# Fitting a nanobody to a mixed helical surface

A surface that mixes hydrocarbon with charge poses a chemical problem: a binder must cover the nonpolar side chains without stripping water from polar groups and leaving them unpaired. A largely helical site of this kind, with leucines and aromatic rings among glutamates and lysines, was the subject here. The target was a prenyltransferase alpha-alpha toroid domain-containing protein from a Candidatus Bathyarchaeota archaeon, possibly just one domain of it.

Target sequence: MLLKETLDYVRACEKPYGGFTVVPNTSTPYMEHVYYGVSTLNLLGGRLKYPNQTTELVLKCQNANSGFARSDVGISTFEDTFYAVSILKTIEERWLFA

Starting nanobody (VHH): QVQLVESGGGSVQAGGSLRLSCVASGDTSGISLLGWFRQAPGKEREGVAALSRFLGSLYYADSVKGRFTVSLDNAKNTVYLQMNSLKPEDTALYYCAAWEYILAARGSRSGIQYWGQGTQVTVSA

Predicted complex (target, then binder):
Amino acid sequence: MLLKETLDYVRACEKPYGGFTVVPNTSTPYMEHVYYGVSTLNLLGGRLKYPNQTTELVLKCQNANSGFARSDVGISTFEDTFYAVSILKTIEERWLFA
Amino acid sequence: QVQLVESGGGSVQAGGSLRLSCVASGDTSGISLLGWFRQAPGKEREGVAALSRFLGSLYYADSVKGRFTVSLDNAKNTVYLQMNSLKPEDTALYYCAAWEYILAARGSRSGIQYWGQGTQVTVSA
Repeated sequence: MLLKETLDYVRACEKPYGGFTVVPNTSTPYMEHVYYGVSTLNLLGGRLKYPNQTTELVLKCQNANSGFARSDVGISTFEDTFYAVSILKTIEERWLFA
Repeated sequence: QVQLVESGGGSVQAGGSLRLSCVASGDTSGISLLGWFRQAPGKEREGVAALSRFLGSLYYADSVKGRFTVSLDNAKNTVYLQMNSLKPEDTALYYCAAWEYILAARGSRSGIQYWGQGTQVTVSA
């Protein structure tokens, strides 16, 4: 089925050190790709393999001004802050309601 | 290590109220979520309510929204569940639970979960 194969593709982008990459064979997760990976899994009824590692990755991207960047060496932006909060909230809800 | 001890359970008639308490002890600095689960006989354990210390968010099961309130007293390291308008279907063993992530500088987090032993709530018709 196409949707099962889509789920398998998204899971191939999930990394054991946390996050998702834009394609399976690259190594650096950026906040927007993590957000789309988490969101796609959630829509398809899939579960993160590495929710704790993804939480840690997202938290490393938070700057002193409390906003989030696309990586651990970027500036805070409203887009990356929205992505980060959405990711963390999804992970928390799965703990209580999974 | 974190220890969770629940109290406040008991028997009450339908429409009544109870307040559950869960005292957390030990090194609680890494606890990001504190909450309540329940298990009725013959049923799976289900989430009831939780508080995110990390996001400040409150989470409630649909079956308890508007009737139950979760809150935290930071000074006492105590999470409460105020249960109003209780129904017989709320009868269950209620567990306090906590999810910990440990913020070491750039270290990995293990996702440690802690559970209390439970406190019984019985609601008679």

All structures and effects on binding were computed, and none was measured. Residues are numbered sequentially along each chain, not by an antibody scheme. Each mutant was made from, and compared with, the current lead, meaning the best design so far. Swaps always refer to the binder.

## 1. S57Y

Binder S57, in CDR2, only grazed target K89. Its swap to tyrosine was predicted to impair binding, and the starting design remained the lead. The mutant could not be placed on the target with confidence, so no contacts explained the loss, though the ring may have been too bulky.

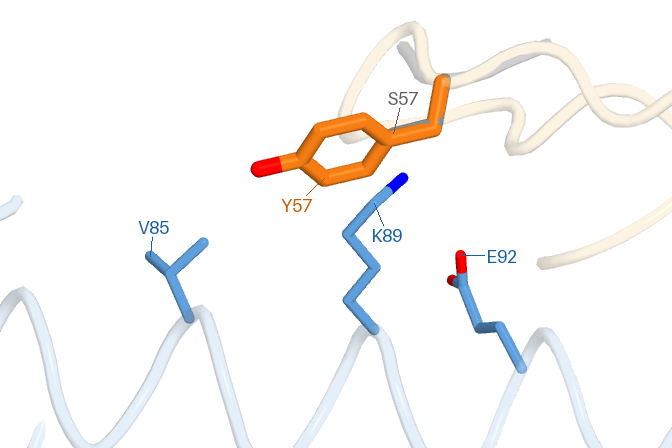
S57Y, overlaid on the earlier pose near target V85, K89 and E92, with the old side chain gray, the new one orange and target residues blue. Only one of the repeated predictions is pictured each time, with dashes for its possible hydrogen bonds; the text goes by what most predictions agree on, which may be fewer bonds.

## 2. L33V+R109T+G111E

Binder L33, in CDR1, rested against target E92 and W95, while R109 and G111 in CDR3 brushed target E56 and N52, respectively. Predicted binding after these swaps was far worse than that of the current lead. No reliable complex emerged. Shortening the leucine or making CDR3 more negative near target E56 could each have contributed.

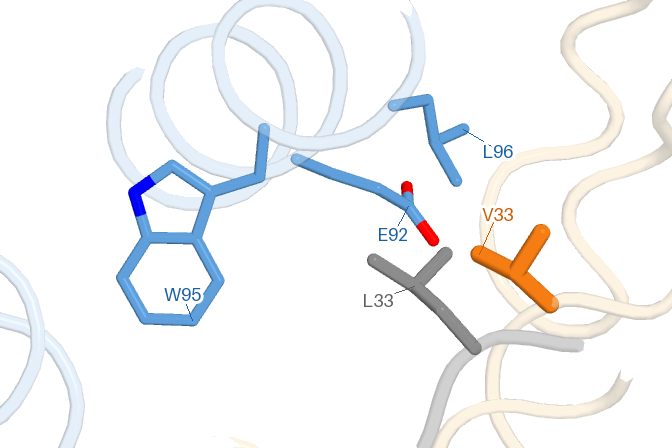
L33V beside target E92, W95 and L96.

## 3. F54P

Binder F54, in CDR2, lay against target L59 and L88. With proline there, the complex was expected to be much less stable. Its geometry was uncertain, but proline both removes the aromatic surface and restricts the backbone, and either might have unsettled the loop.

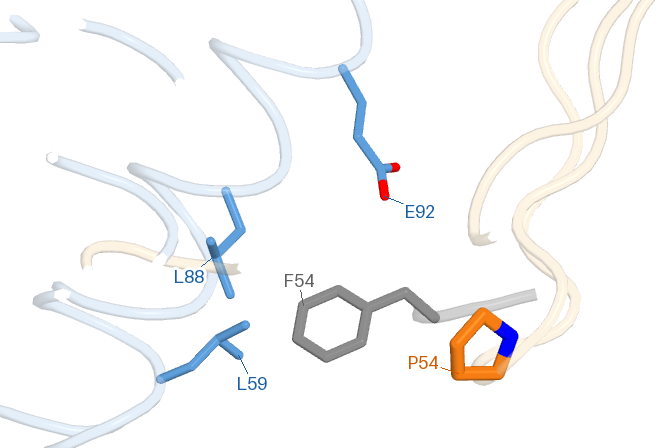
F54P, overlaid on the earlier pose, with target L59, L88 and E92.

## 4. L33Y+L55N+G111Y

Binder L33 touched target E92 and W95, L55 in CDR2 covered target L88, K89 and E92, and G111 skimmed target N52. These swaps seemed to diminish predicted affinity sharply. The binding mode was left undefined, and crowding by the tyrosines could not be separated from the loss of a nonpolar side chain at 55.

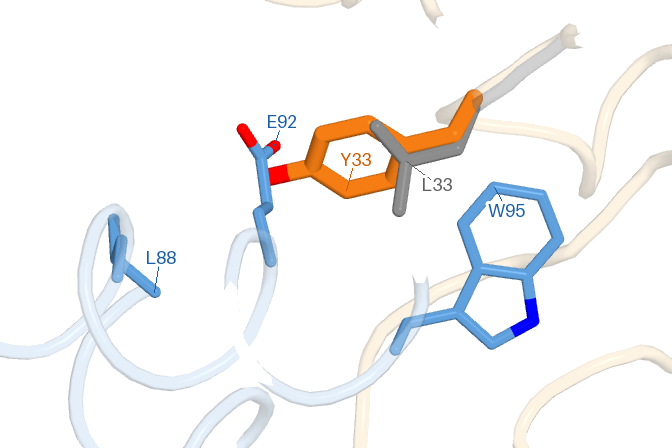
L33Y, superimposed on the earlier pose, near target L88, E92 and W95.

## 5. S52W

Binder S52, in CDR2, was hydrogen-bonded to target E92. Tryptophan in its place was predicted to impair binding severely. No dependable arrangement was found, plausibly because an indole could not fit where a small hydroxyl had met the glutamate.

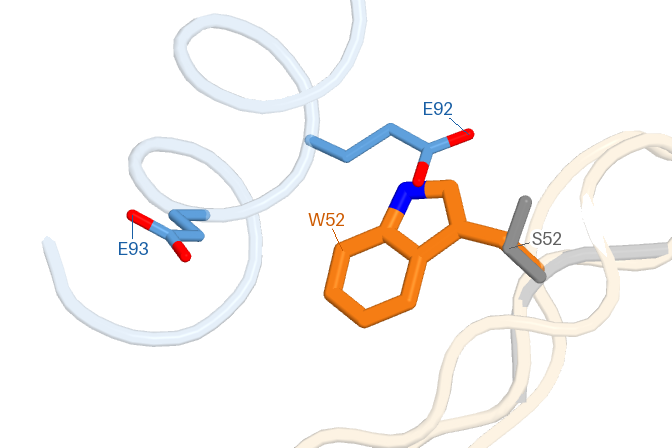
S52W, overlaid on the earlier pose, beside target E92 and E93.

## 6. S52T

Threonine retained a hydroxyl like the one binder S52 offered to target E92, adding only a methyl group. Computed binding was far worse than that of the current lead. Again the complex was unresolved. Together with S52W, this suggested a position too tight even for a branch at the beta carbon.

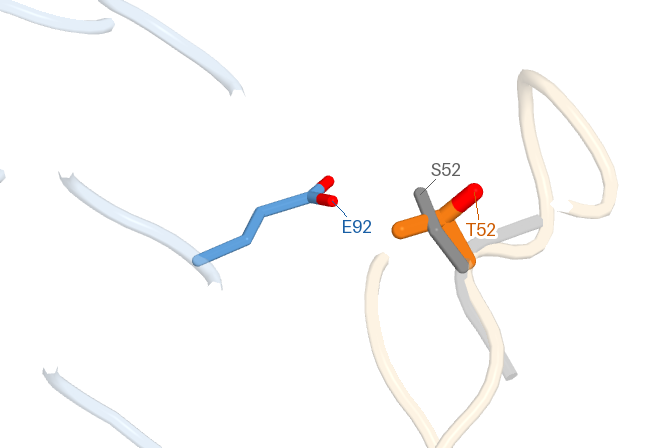
S52T, superimposed on the earlier pose, with target E92.

## 7. L33N

This swap put an amide of similar size where binder L33 met target E92 and W95. The resulting complex was expected to be far less stable. The mutant had no trustworthy placement, but a polar group probably made a poor neighbor for the target's indole.

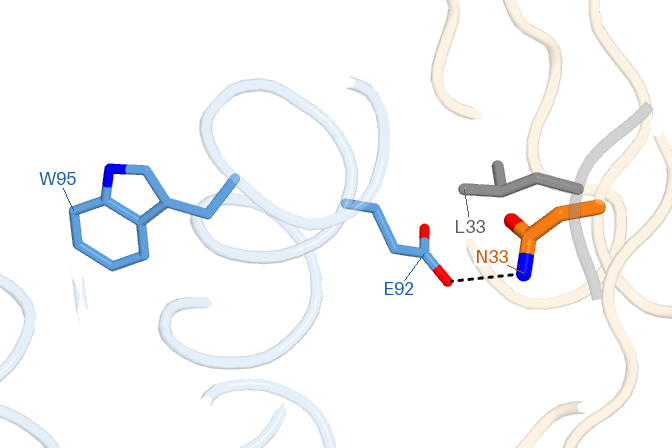
L33N next to target E92 and W95.

## 8. L55H+R106Y+R109N

Binder L55 lay across target L88, K89 and E92, and the CDR3 arginines R106 and R109 made glancing contact with target E56. The swaps seemed to leave predicted affinity about intact, and the lead was unchanged.

The binder shifted. H55 touched and hydrogen-bonded to target E92, N109 met target N52, and Y106 grazed target Q53. Binder L33, A50 and W99 gained target L96, F97 and P51, respectively, but L33 lost target W95 and framework F37 lost target W95 and L96. Gains and losses apparently balanced.

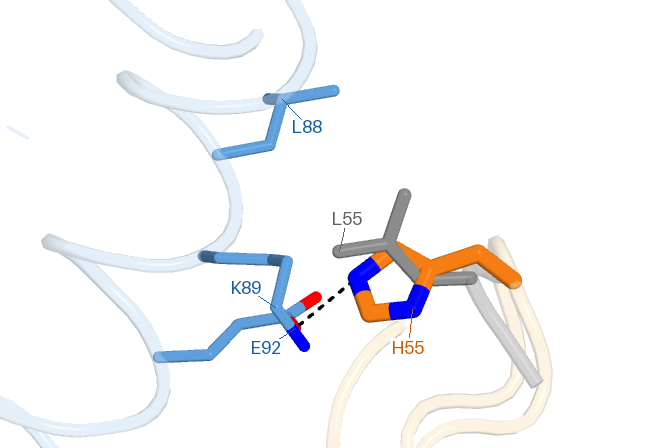
L55H with target L88, K89 and E92.

## 9. R106E+G107K+Q113L

In CDR3, binder R106 brushed target E56, G107 had no persistent partner, and Q113 just reached target W95. This combination was predicted to impair binding greatly. It yielded no credible complex. Repulsion between binder E106 and target E56 was one possible cause, but no swap was tested alone.

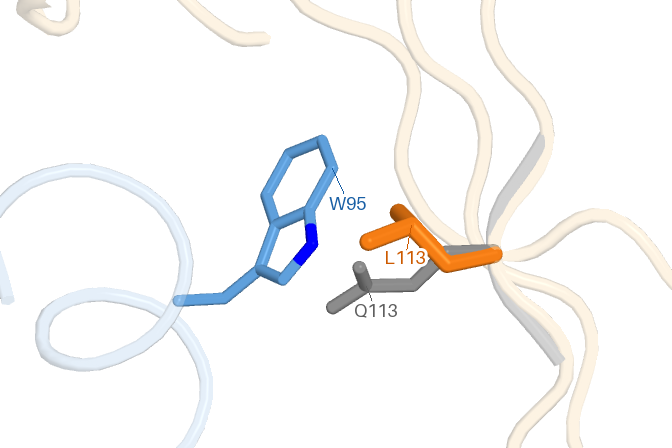
Q113L, overlaid on the earlier pose, beside target W95.

## 10. G35L

Binder G35, at the end of CDR1, made faint contact with target W95. Modelled binding with leucine there fell far below that of the current lead. Although the mutant could not be positioned reliably, a likely explanation was that glycine left room for the target's ring and leucine filled it.

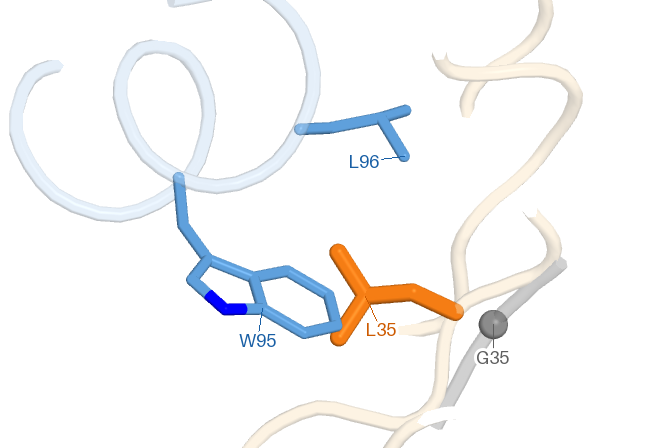
G35L, superimposed on the earlier pose, near target W95 and L96.

## 11. L33P

Here proline replaced binder L33 against target E92 and W95. The complex was expected to be more stable, and this mutant became the lead.

P33 kept both contacts. Neighboring binder S32 gained a hydrogen bond to target E92, F54 reached target T55, and L55 exchanged target E92 for V85. Proline may have preserved a nonpolar face, which asparagine lacked, while holding CDR1 in a useful shape. Valine and tyrosine would not have constrained the backbone this way, though both were tried only alongside other swaps.

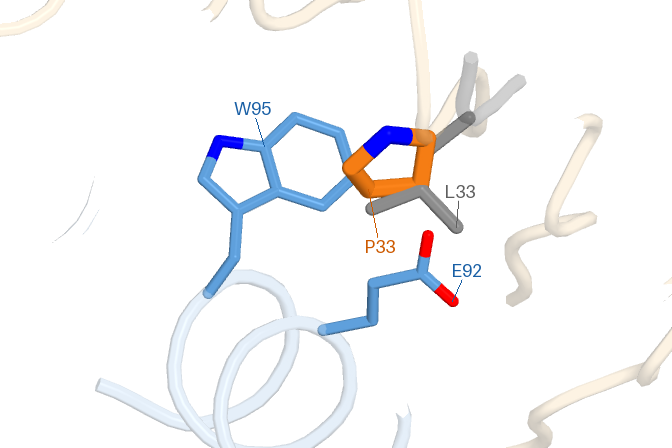
L33P against target E92 and W95.

## 12. Y59I

Binder Y59, in CDR2, contacted target K89, E92 and E93 and hydrogen-bonded to E92. Isoleucine seemed to enhance predicted affinity, and it joined P33 in the current lead.

I59 gave up that bond and target K89, kept target E92 and E93, and added target L96 and F97. Binder A50 also met target W95, and S108 formed a backbone hydrogen bond with target N52. Covering the nonpolar end of the helix was probably worth more than the tyrosine's bond to a glutamate that had other partners.

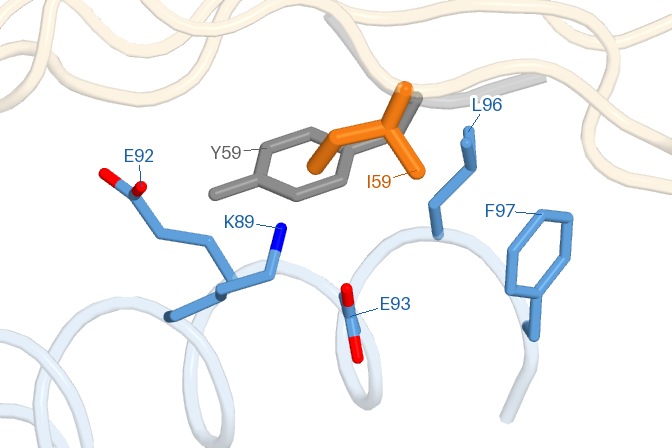
Y59I among target K89, E92, E93, L96 and F97.

## 13. L55F+W99Y+G111T

In the current lead, binder L55 touched target V85, L88 and K89, and W99 in CDR3 touched target P51, N52, I91 and W95. G111 made a backbone hydrogen bond with target N52. The swaps were predicted to improve binding, and all three were carried forward.

The pose moved. F55 kept the leucine's partners and added target E92. Y99 retained target W95 and hydrogen-bonded to target N52, while T111 lay against target T55 and made backbone and side-chain hydrogen bonds with target E56. Binder S57 and Y101 gained hydrogen bonds to target E93 and E92, respectively, whereas F54 left target T55 and L59, and I59 left target E92. A broader ring and new hydroxyls plausibly suited the mixed surface, but no single swap could be credited.

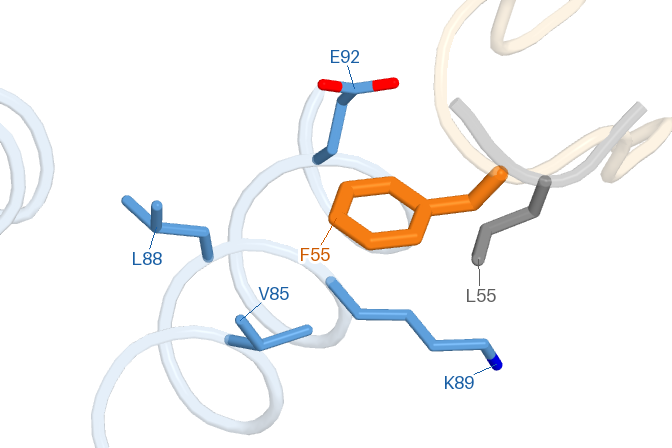
L55F with target V85, L88, K89 and E92, the earlier binder being overlaid on the mutant's pose.

## 14. G107L

Binder G107, in CDR3, had no lasting contact with the target. Computed binding after the swap to leucine was worse than that of the current lead, which was retained. L107 found no steady partner either, so contacts did not explain the result. The loop may have needed glycine's flexibility.

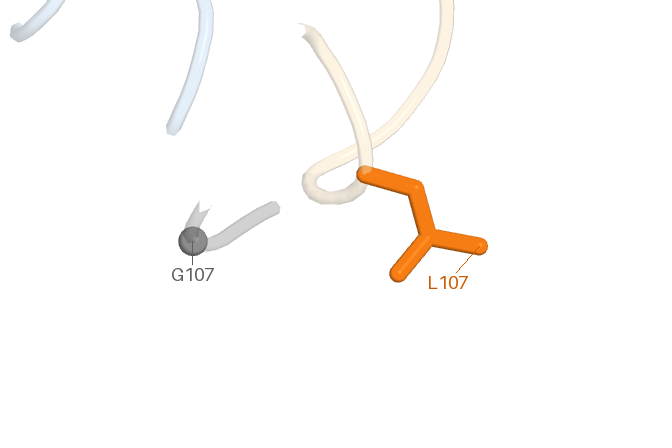
G107L, with the earlier binder overlaid on the mutant's pose and no target residue near enough to draw.

## 15. F54N+L103A+I112L

Binder F54 now only grazed target E92. In CDR3, L103 rested on target L59, and I112 had no regular partner. With these swaps the complex was expected to be about as stable as before, so the lead stayed.

N54 touched and hydrogen-bonded to target E92, while neither A103 nor L112 engaged the target steadily. Binder Y101 picked up target L59, perhaps compensating for the shortened L103. The ring at 54 appeared dispensable in this pose.

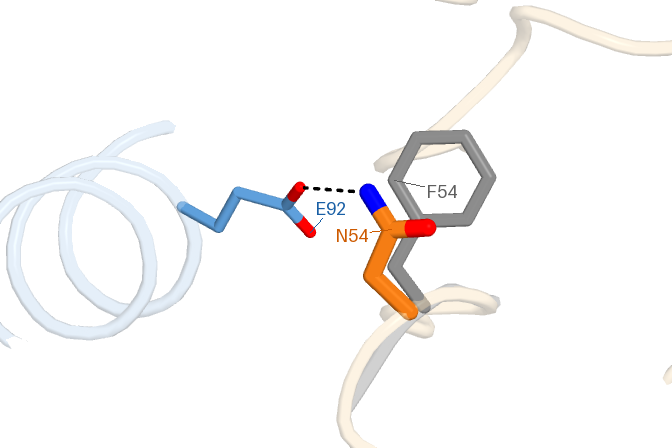
F54N beside target E92.

## 16. S32Y+F55R+T111H

Binder S32 hydrogen-bonded to target E92, F55 covered target V85, L88, K89 and E92, and T111 touched target T55 and bonded to E56. These swaps seemed to diminish predicted affinity greatly and were not kept. No convincing complex remained. Larger residues had replaced small hydroxyl donors, and a positive charge had been introduced near target K89, any of which might have hurt.

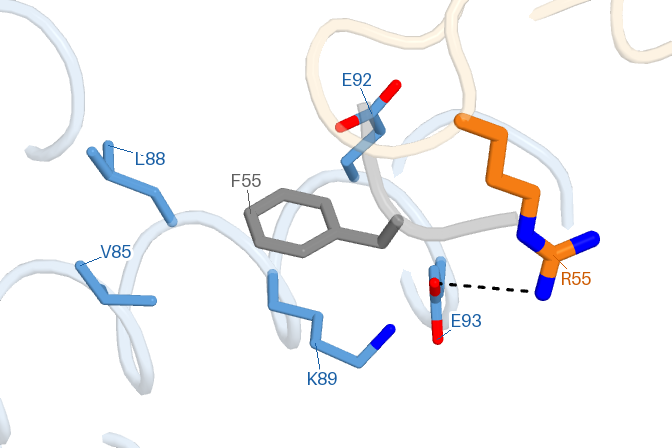
F55R near target V85, L88, K89, E92 and E93.

## 17. Y101F

Binder Y101, in CDR3, lay against target T55 and hydrogen-bonded to target E92. Removing its hydroxyl was predicted to impair binding, and tyrosine was retained.

F101 kept target T55 and gained target L59, and binder T111 packed against target E56, but the bond to E92 was gone. The added packing apparently could not repay that loss.

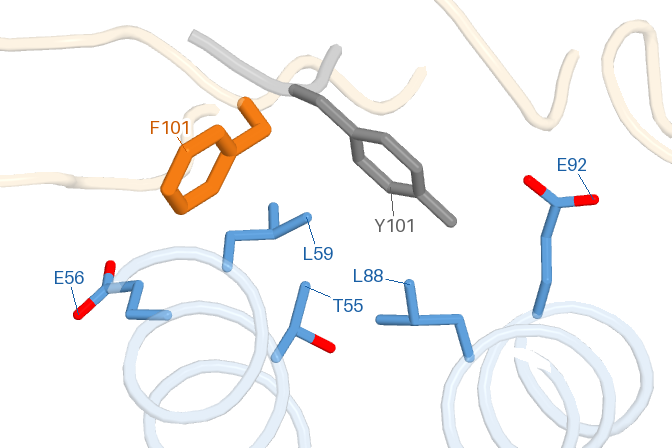
Y101F with target T55, E56, L59, L88 and E92.

## What the predictions favored

The best design was mutant 13, carrying L33P+L55F+Y59I+W99Y+G111T. Its interface was modelled with confidence, and its predicted binding was far better than that of the starting nanobody.

Final sequence: QVQLVESGGGSVQAGGSLRLSCVASGDTSGISPLGWFRQAPGKEREGVAALSRFFGSLIYADSVKGRFTVSLDNAKNTVYLQMNSLKPEDTALYYCAAYEYILAARGSRSTIQYWGQGTQVTVSA

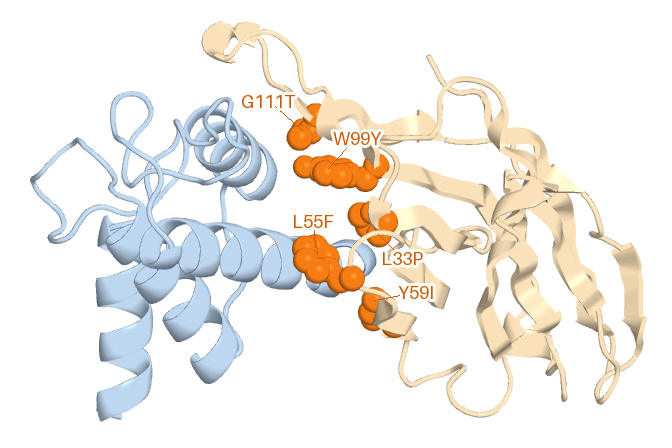
The final complex, with the target pale blue, the binder pale orange and side chains that differ from the start shown as orange spheres.

The predictions favored nonpolar cover for target W95, L96 and F97, shared among binder P33, F37, A50, I59 and A97, with Y99 and Q113 also meeting W95. Proline at 33 and isoleucine at 59 each helped as single swaps. Binder F55 covered target V85 and L88, although its benefit was never isolated.

The target's polar groups were matched mainly by hydroxyls: binder S32, S52 and Y101 for target E92, S57 for E93, Y99 for N52, and T111 for E56. Farther along the site, binder L103 and R109 rested on target L59, R109 bonded to the backbone of target L59 and Q62, and R106 bonded to target N63 and the backbone of K60 and D72. Neither arginine was tested alone.

The predictions argued against added bulk at binder positions 35, 52 and 57, asparagine at 33, proline at 54, leucine at 107 and loss of the hydroxyl at 101. Overall, they favored close-fitting nonpolar side chains around target W95 and L96, bordered by hydroxyls that reached the glutamates without crowding them.